Mutating a nanobody against Sphingopyxis thymidylate synthase

The starting design was a 116-residue nanobody that sat against thymidylate synthase from an unclassified Sphingopyxis, mainly through CDR2. The target sequence may represent just one domain of the protein. Everything said here about structures and binding comes from computed predictions, not measurements.

Target: MMTETSVVARVDTMVSSEVDGEVVIMSIESGHFFRLNHSASRIWDLLDTPKDLATLCRHLGDRFEMDAADGQADVVEFVSAMQAKGLLTVN

Starting nanobody: QVQLVESGGGLVRTGGSLRLSCAASGSASGPRVTKWYRQAPGLQREWIATIETDGMTEYASSVEGRFTGSRENEETVYLYLNNLEPEDTAVYYCEVKDVVTQKKYWGQGTQVTVSS

The predicted pose of the binder on its target:
Amino acid sequence: MMTETSVVARVDTMVSSEVDGEVVIMSIESGHFFRLNHSASRIWDLLDTPKDLATLCRHLGDRFEMDAADGQADVVEFVSAMQAKGLLTVN
Amino acid sequence: QVQLVESGGGLVRTGGSLRLSCAASGSASGPRVTKWYRQAPGLQREWIATIETDGMTEYASSVEGRFTGSRENEETVYLYLNNLEPEDTAVYYCEVKDVVTQKKYWGQGTQVTVSS
Repeated sequence: MMTETSVVARVDTMVSSEVDGEVVIMSIESGHFFRLNHSASRIWDLLDTPKDLATLCRHLGDRFEMDAADGQADVVEFVSAMQAKGLLTVN
Repeated sequence: QVQLVESGGGLVRTGGSLRLSCAASGSASGPRVTKWYRQAPGLQREWIATIETDGMTEYASSVEGRFTGSRENEETVYLYLNNLEPEDTAVYYCEVKDVVTQKKYWGQGTQVTVSS
């Protein structure tokens, strides 16, 4: 279960680049390619260093003028989806 | 019930391009995930792309950078096939999954033939 202190980080076997504001990722392990939507791309960019969930949400809220309650739920949803795809680790 | 139709296949020269369409009409309970597969004669069906409900996409290494999926709307997904090679010759299928009911639907397939 993800909490405010959960640490989110990129999986280190992923190679990424950016095209027209969207992140493209290649998995070294599987050879699969991923194209992130705009929101997931912003989350990926912020994780150039690991961040806890509270910090991540604060950066996104400030940058994208998100309502705090709605913004946190959206961030949790995106982080969870990216974790399920093997792109991020949580704790 | 969901009715699913693939289209856009055809005969094209090496290096050519095609746009495949997966149209899923009818009553669906919720958002849809679309996967593309292909099957060449004598080979097993191969997963090649996934288009998520939110538009995120994933691709198999075998189609690396040459194929692009996009969601037009809840009913229609496209798969753009670029820089086609003879080894891409196959019947292409889409599978649509209704996320709420978990039901899966398959189309009849559309033939892609790439000539030398």

Numbering is sequential along each chain, with no antibody scheme applied. The binder's CDR2 ran beside a target strand, with T57 and Y59 making backbone hydrogen bonds to target R35 and F33. Binder E58 hydrogen-bonded to target H32, lay against F34 and shared the salt-bridge partner K85 with binder E52. Binder D54 hydrogen-bonded to target N37, and M56 rested on target L36 and N37. From the framework, W47, S61 and E64 touched target H32, G31 and F33, respectively. Each trial mutated the best design so far, called the parent.

Trial 1 combined M56Y and E58M, and scored far below the parent. The variant could not be placed reliably, so its contacts were unknown. Methionine could not supply the salt bridge to target K85, and tyrosine added bulk beside target L36, but either could have been responsible.

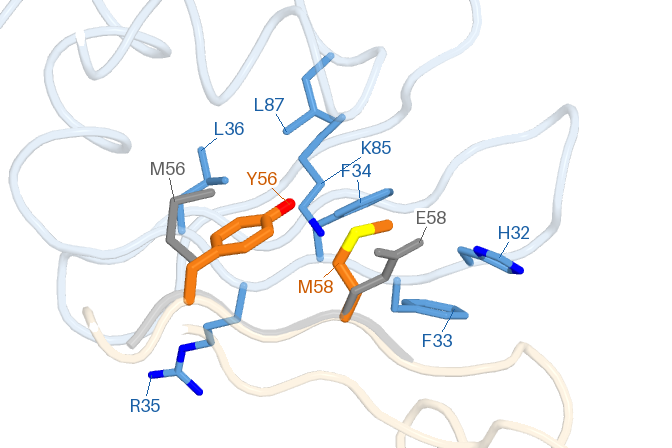
E58M and M56Y near target H32, F34, L36 and K85, overlaid on the parent's pose, with old side chains gray, new ones orange and target residues blue. Here and below, any dashes link polar atoms that lie close in one sampled model; some don't hold up in repeat predictions, and the text doesn't count them.

Trial 2, E58D with Y59H, came out far behind in the prediction, again without a dependable pose. Aspartate kept the charge but may have been too short to reach target H32 and K85, while histidine offered target F33 a smaller, more polar ring. The two effects could not be separated.

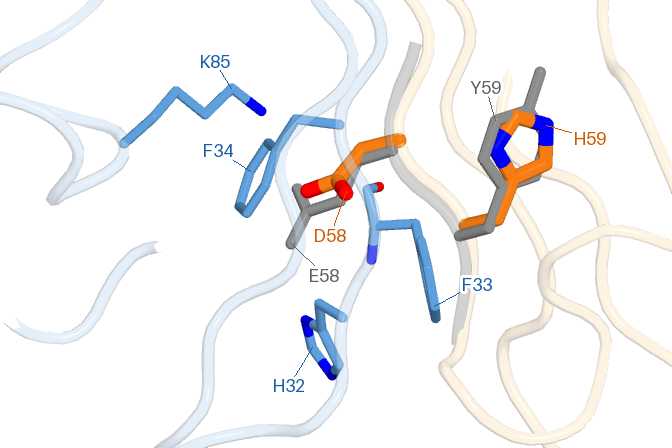
E58D and Y59H overlaid on the parent's pose, beside target H32, F33, F34 and K85.

In trial 3, D54N and M56D together were expected to hurt badly. No trustworthy placement emerged. Asparagine could in principle still hydrogen-bond to target N37, so I would suspect the charge placed against hydrophobic target L36, though neither mutation was tested alone.

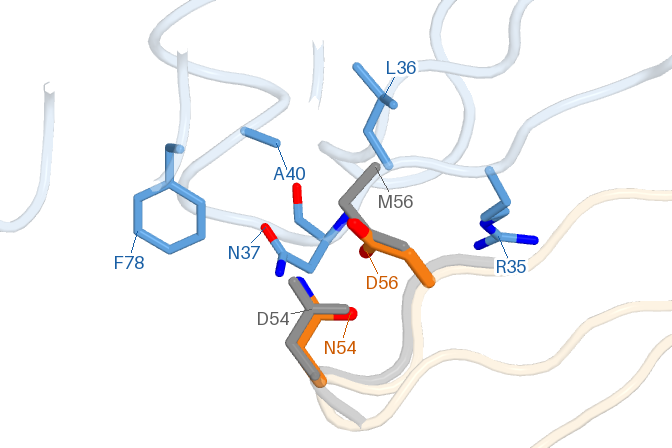
M56D and D54N overlaid on the parent's pose, near target L36, N37 and F78.

Trial 4 made the single mutation M56I and scored above the parent. Methionine had touched target L36 and N37, whereas isoleucine nestled among F34, L36, A81, M82 and K85, between the target's strand and a helix. A compact, branched hydrocarbon plausibly suited this largely nonpolar pocket. Binder G55 also gained a backbone hydrogen bond to target N37, and D54 now touched target A81. M56I was carried forward.

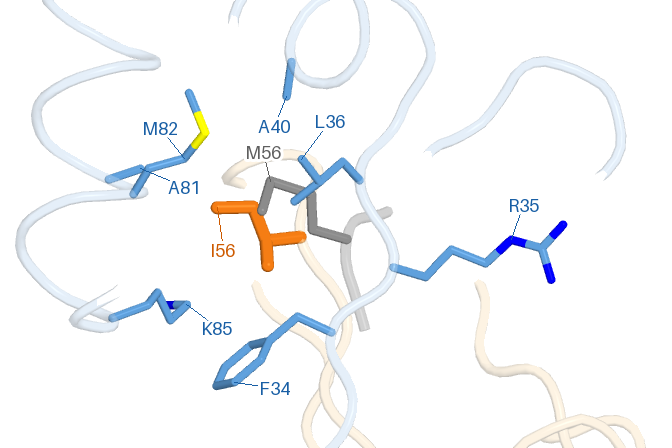
M56I among target F34, L36, A81, M82 and K85.

Trial 5 brought in D54T, G55L and Y59W, and came out ahead in the prediction. Threonine traded the contact with target A81 for a backbone hydrogen bond to N37. Leucine preserved glycine's backbone bond and added a side chain against target A40, E77 and F78. Tryptophan kept the backbone bond to target F33 but lost tyrosine's packing there. Filling the space at binder position 55 was an appealing explanation, but the gain belonged to the set, and all three were kept.

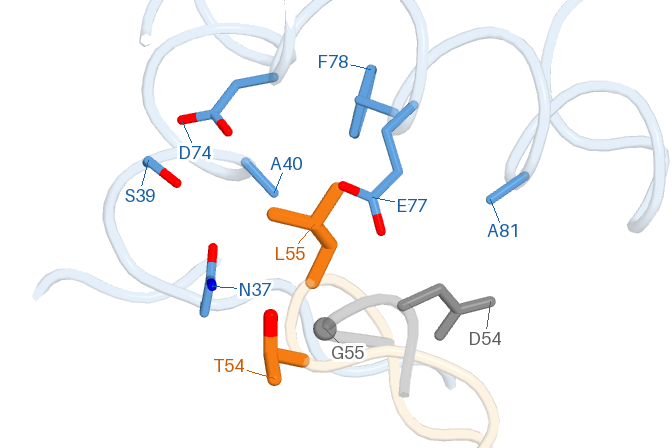
G55L and D54T beside target N37, A40, E77, F78 and A81.

Trial 6 paired L55M with V100A and was expected to help. Methionine retained leucine's contacts and also reached target D74, perhaps because its longer, flexible chain could follow the helical surface. Binder position 100, in CDR3, had no consistent contact with the target before or after, so any contribution from it was unexplained. Both mutations joined the parent.

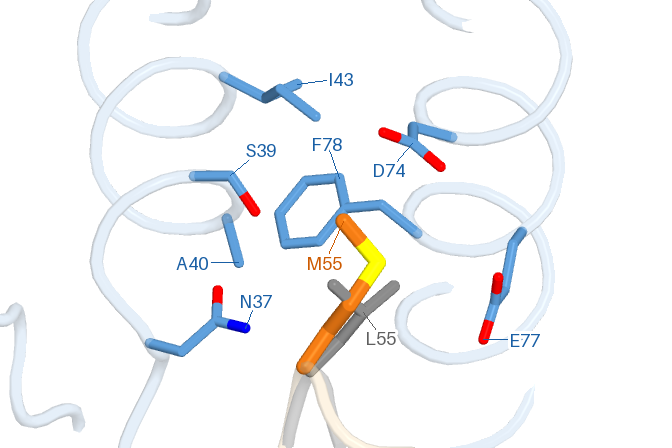
L55M against target N37, A40, D74, E77 and F78.

With T54H, I56Q and E58D, trial 7 scored far below the parent and gave no reliable pose. It enlarged the binder residue at target N37, put a polar amide where isoleucine had met target L36, F78, A81 and M82, and shortened the acid facing K85. Any of these could have mattered.

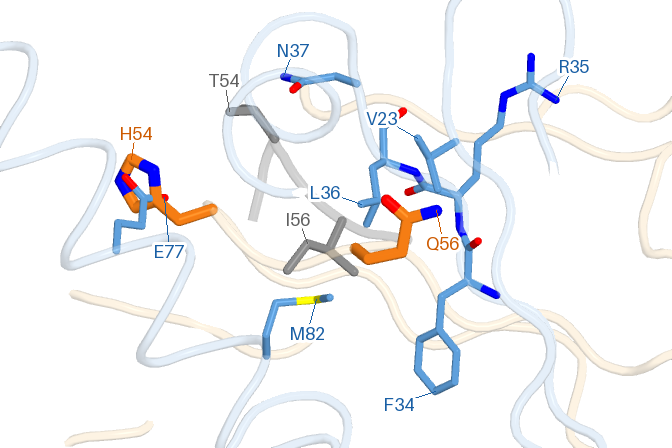
I56Q and T54H overlaid on the parent's pose, near target F34, L36, N37, E77 and M82.

Trial 8 tested W59E alone, which came out far behind in the prediction. Glutamate kept the backbone bond to target F33 and even formed a salt bridge with R35, while binder M55 picked up target N37. However, binder S61 and E64 both lost their packing on target F33. The large ring may have helped seat this end of the interface in a way that an exposed ion pair could not replace.

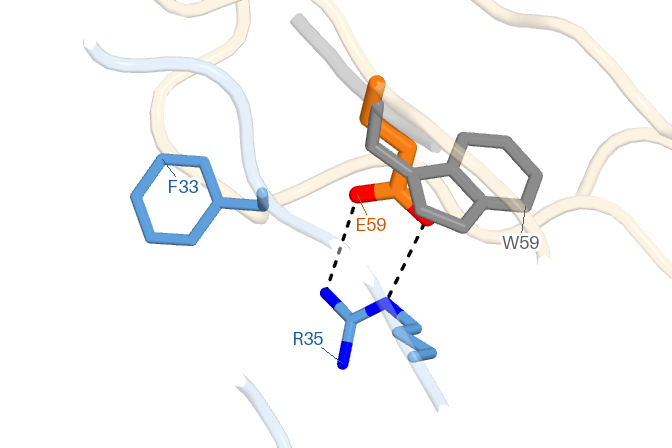
W59E beside target F33 and R35.

E58Y, the only mutation in trial 9, was expected to hurt severely. The model could no longer settle on a pose. Glutamate had packed against target H32 and F34 while hydrogen-bonding to H32 and pairing with K85. An aromatic ring among aromatic neighbours might look attractive, but it was bulkier and lacked the charge.

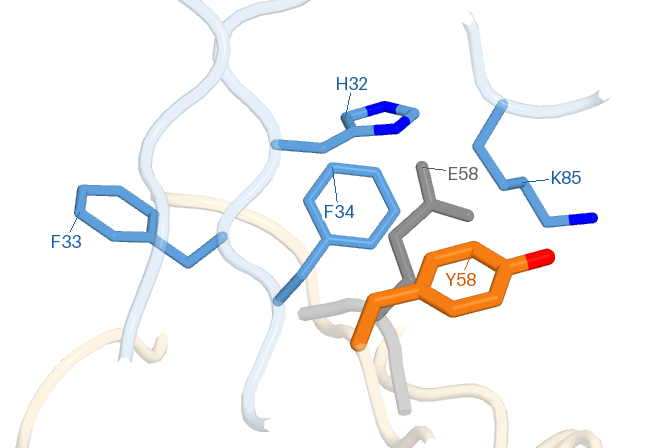
E58Y near target H32, F34 and K85.

Trial 10 combined E52L and I56L and scored above the parent. At binder position 52, a salt bridge to target K85 gave way to packing against F34 and K85, whose long side chain offers hydrocarbon surface as well as charge. Leucine at 56 kept isoleucine's contacts and added target F34. Binder M55 shifted its packing from target E77 to N37. Better nonpolar coverage of F34 may have explained the gain, and both leucines were carried forward.

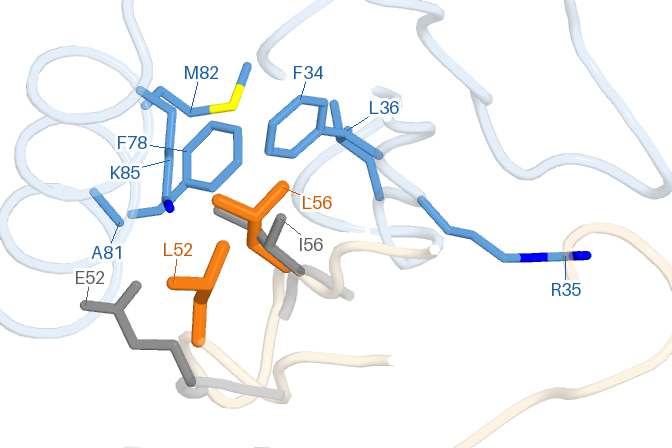
I56L and E52L among target F34, L36, F78, A81, M82 and K85.

In trial 11, M55I with E58N came out far behind in the prediction, with no credible placement. Isoleucine branches close to the backbone and lacks the reach that methionine had toward target D74. Asparagine gave up both length and charge opposite target K85. Given trial 9, losing E58 may have been enough.

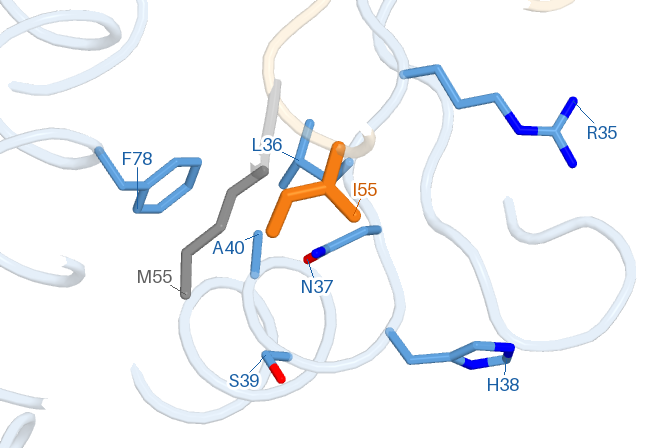
M55I overlaid on the parent's pose, near target N37, A40 and F78.

Trial 12 introduced T53E and L56F, and scored far below the parent. Threonine had rested on target E77, but glutamate made no lasting contact, possibly because the like charges repelled. Phenylalanine stayed in the pocket, exchanging target F78 for K85, which binder E58 also packed against. Meanwhile binder L52 lost target F34 and K85, and M55 stopped packing on N37. The ring may have crowded its neighbours, though its effect was not isolated.

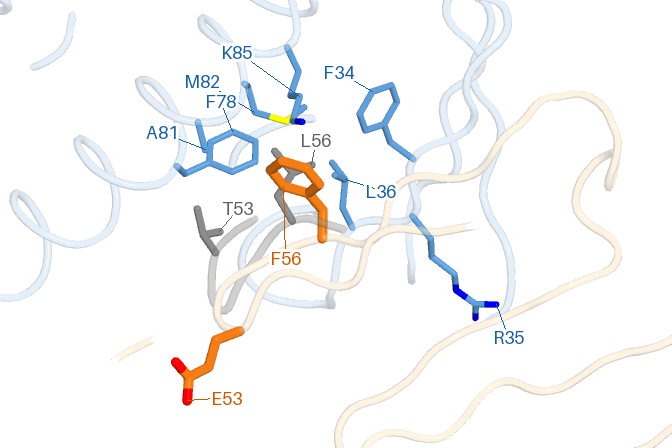
L56F and T53E with target F34, L36, F78, A81, M82 and K85.

The T54Y and L56I pair in trial 13 was expected to hurt. Tyrosine only grazed target N37 and E77, without the backbone hydrogen bond seen with threonine. Isoleucine held target L36, F78 and M82 but let go of F34 and A81. New packing of binder M55 on target E77 and binder E58 on target K85 apparently did not compensate.

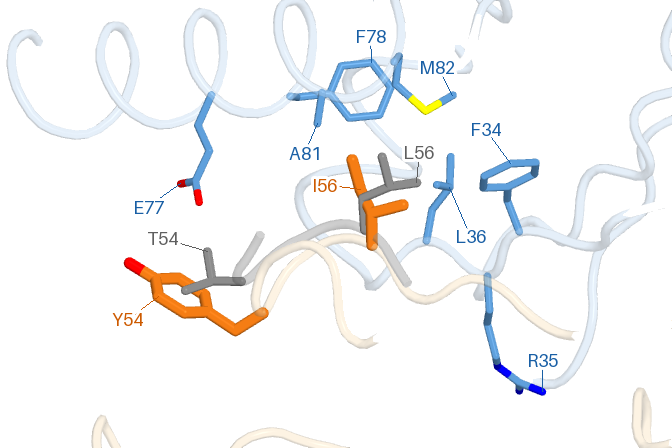
L56I and T54Y near target F34, L36, E77, F78, A81 and M82.

Trial 14 made E58M by itself and came out far behind in the prediction, with the pose left uncertain. Methionine is roughly as long as glutamate, so this suggested that size was not enough. The carboxylate's interactions with target H32 and K85 probably mattered.

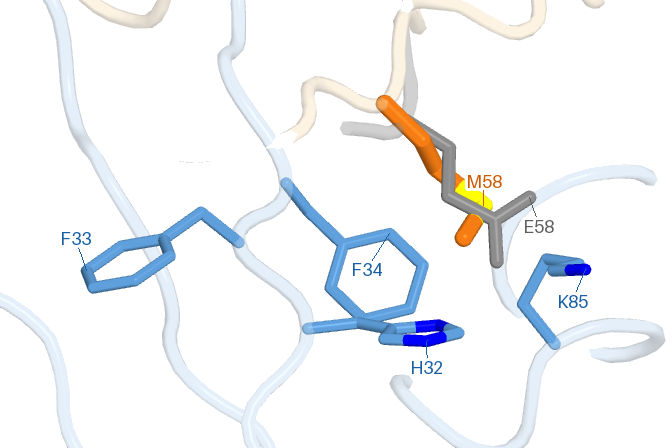
E58M near target H32, F34 and K85.

Trial 15, L56I plus E58S, scored far below the parent and produced no dependable pose. Isoleucine had sat in the pocket in earlier designs, so the likelier cause was serine, short and uncharged in the place between target H32 and K85.

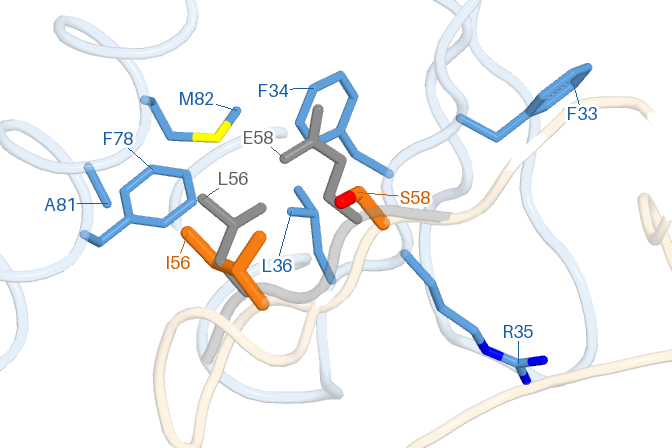
L56I and E58S near target F34, L36, F78, M82 and K85.

For trial 16, L52R alone was expected to hurt greatly. Leucine's packing on target F34 and K85 was replaced by a positive charge close to that lysine, and binder L56 lost target L36 and F78. Repulsion probably disturbed the neighbouring pocket, consistent with both glutamate and leucine having been accommodated at binder position 52.

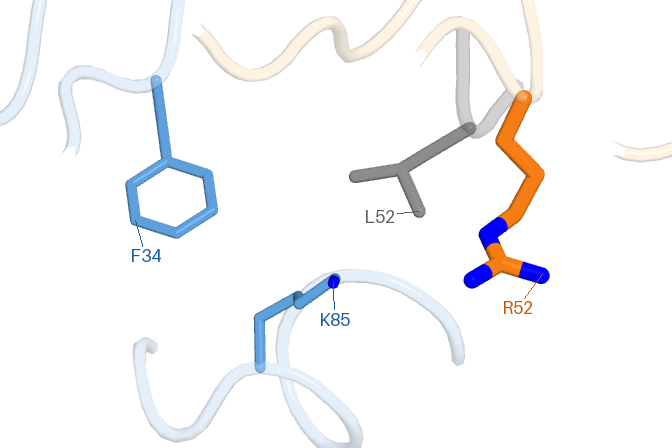
L52R beside target F34 and K85.

Trial 17 combined M55Y and T57Q and came out behind in the prediction. Both kept their backbone bonds, to target N37 and R35 respectively, but tyrosine did not reach target D74. Binder L52, T53 and L56 lost target F34, E77 and F78, respectively. The rigid ring may have displaced the loop, though glutamine could also have contributed.

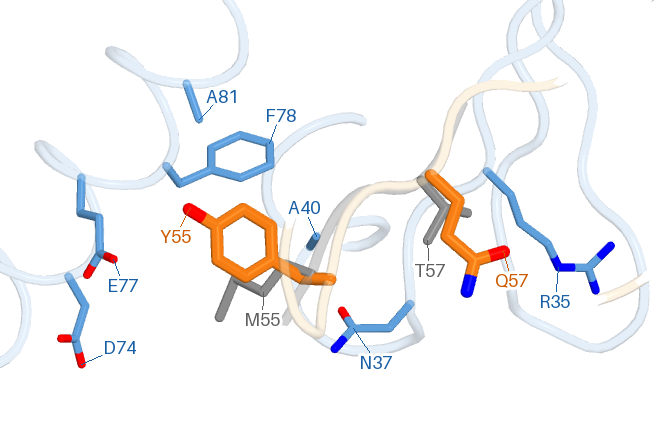
M55Y and T57Q near target R35, N37, A40, D74 and F78.

The best design overall was the one from trial 10, carrying E52L, D54T, G55M, M56L, Y59W and V100A. It scored far above the start, and its interface was predicted with confidence.

Final nanobody: QVQLVESGGGLVRTGGSLRLSCAASGSASGPRVTKWYRQAPGLQREWIATILTTMLTEWASSVEGRFTGSRENEETVYLYLNNLEPEDTAVYYCEVKDVATQKKYWGQGTQVTVSS

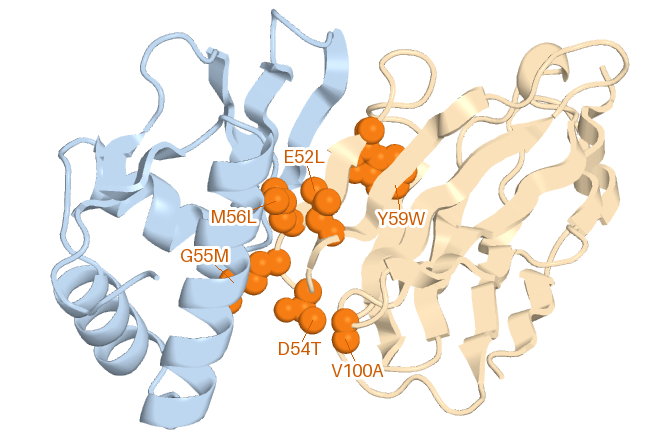
The final complex, with the target pale blue, the binder pale orange and side chains that differ from the start shown as orange spheres.

For this target, the predictions favored a CDR2 whose backbone bonded to target F33, R35 and N37, with glutamate at binder position 58 engaging target H32 and K85. Every variant lacking that glutamate lost its reliable pose. They favored a branched aliphatic residue at binder position 56 for the pocket of target F34, L36, F78, A81 and M82, and a flexible nonpolar chain at 55 across target A40, D74 and F78. The best design also had leucine at 52 against target F34 and K85, threonines at 53, 54 and 57, and tryptophan at 59, although none of these was shown to help on its own.

The clearest things to avoid were replacing binder E58, putting a positive charge at 52 beside target K85, and swapping the ring at 59 for an acid. Rings at binder positions 54 to 56, polar residues at 56 and an acid at 53 also fared poorly in the predictions, but only ever in combination with other mutations.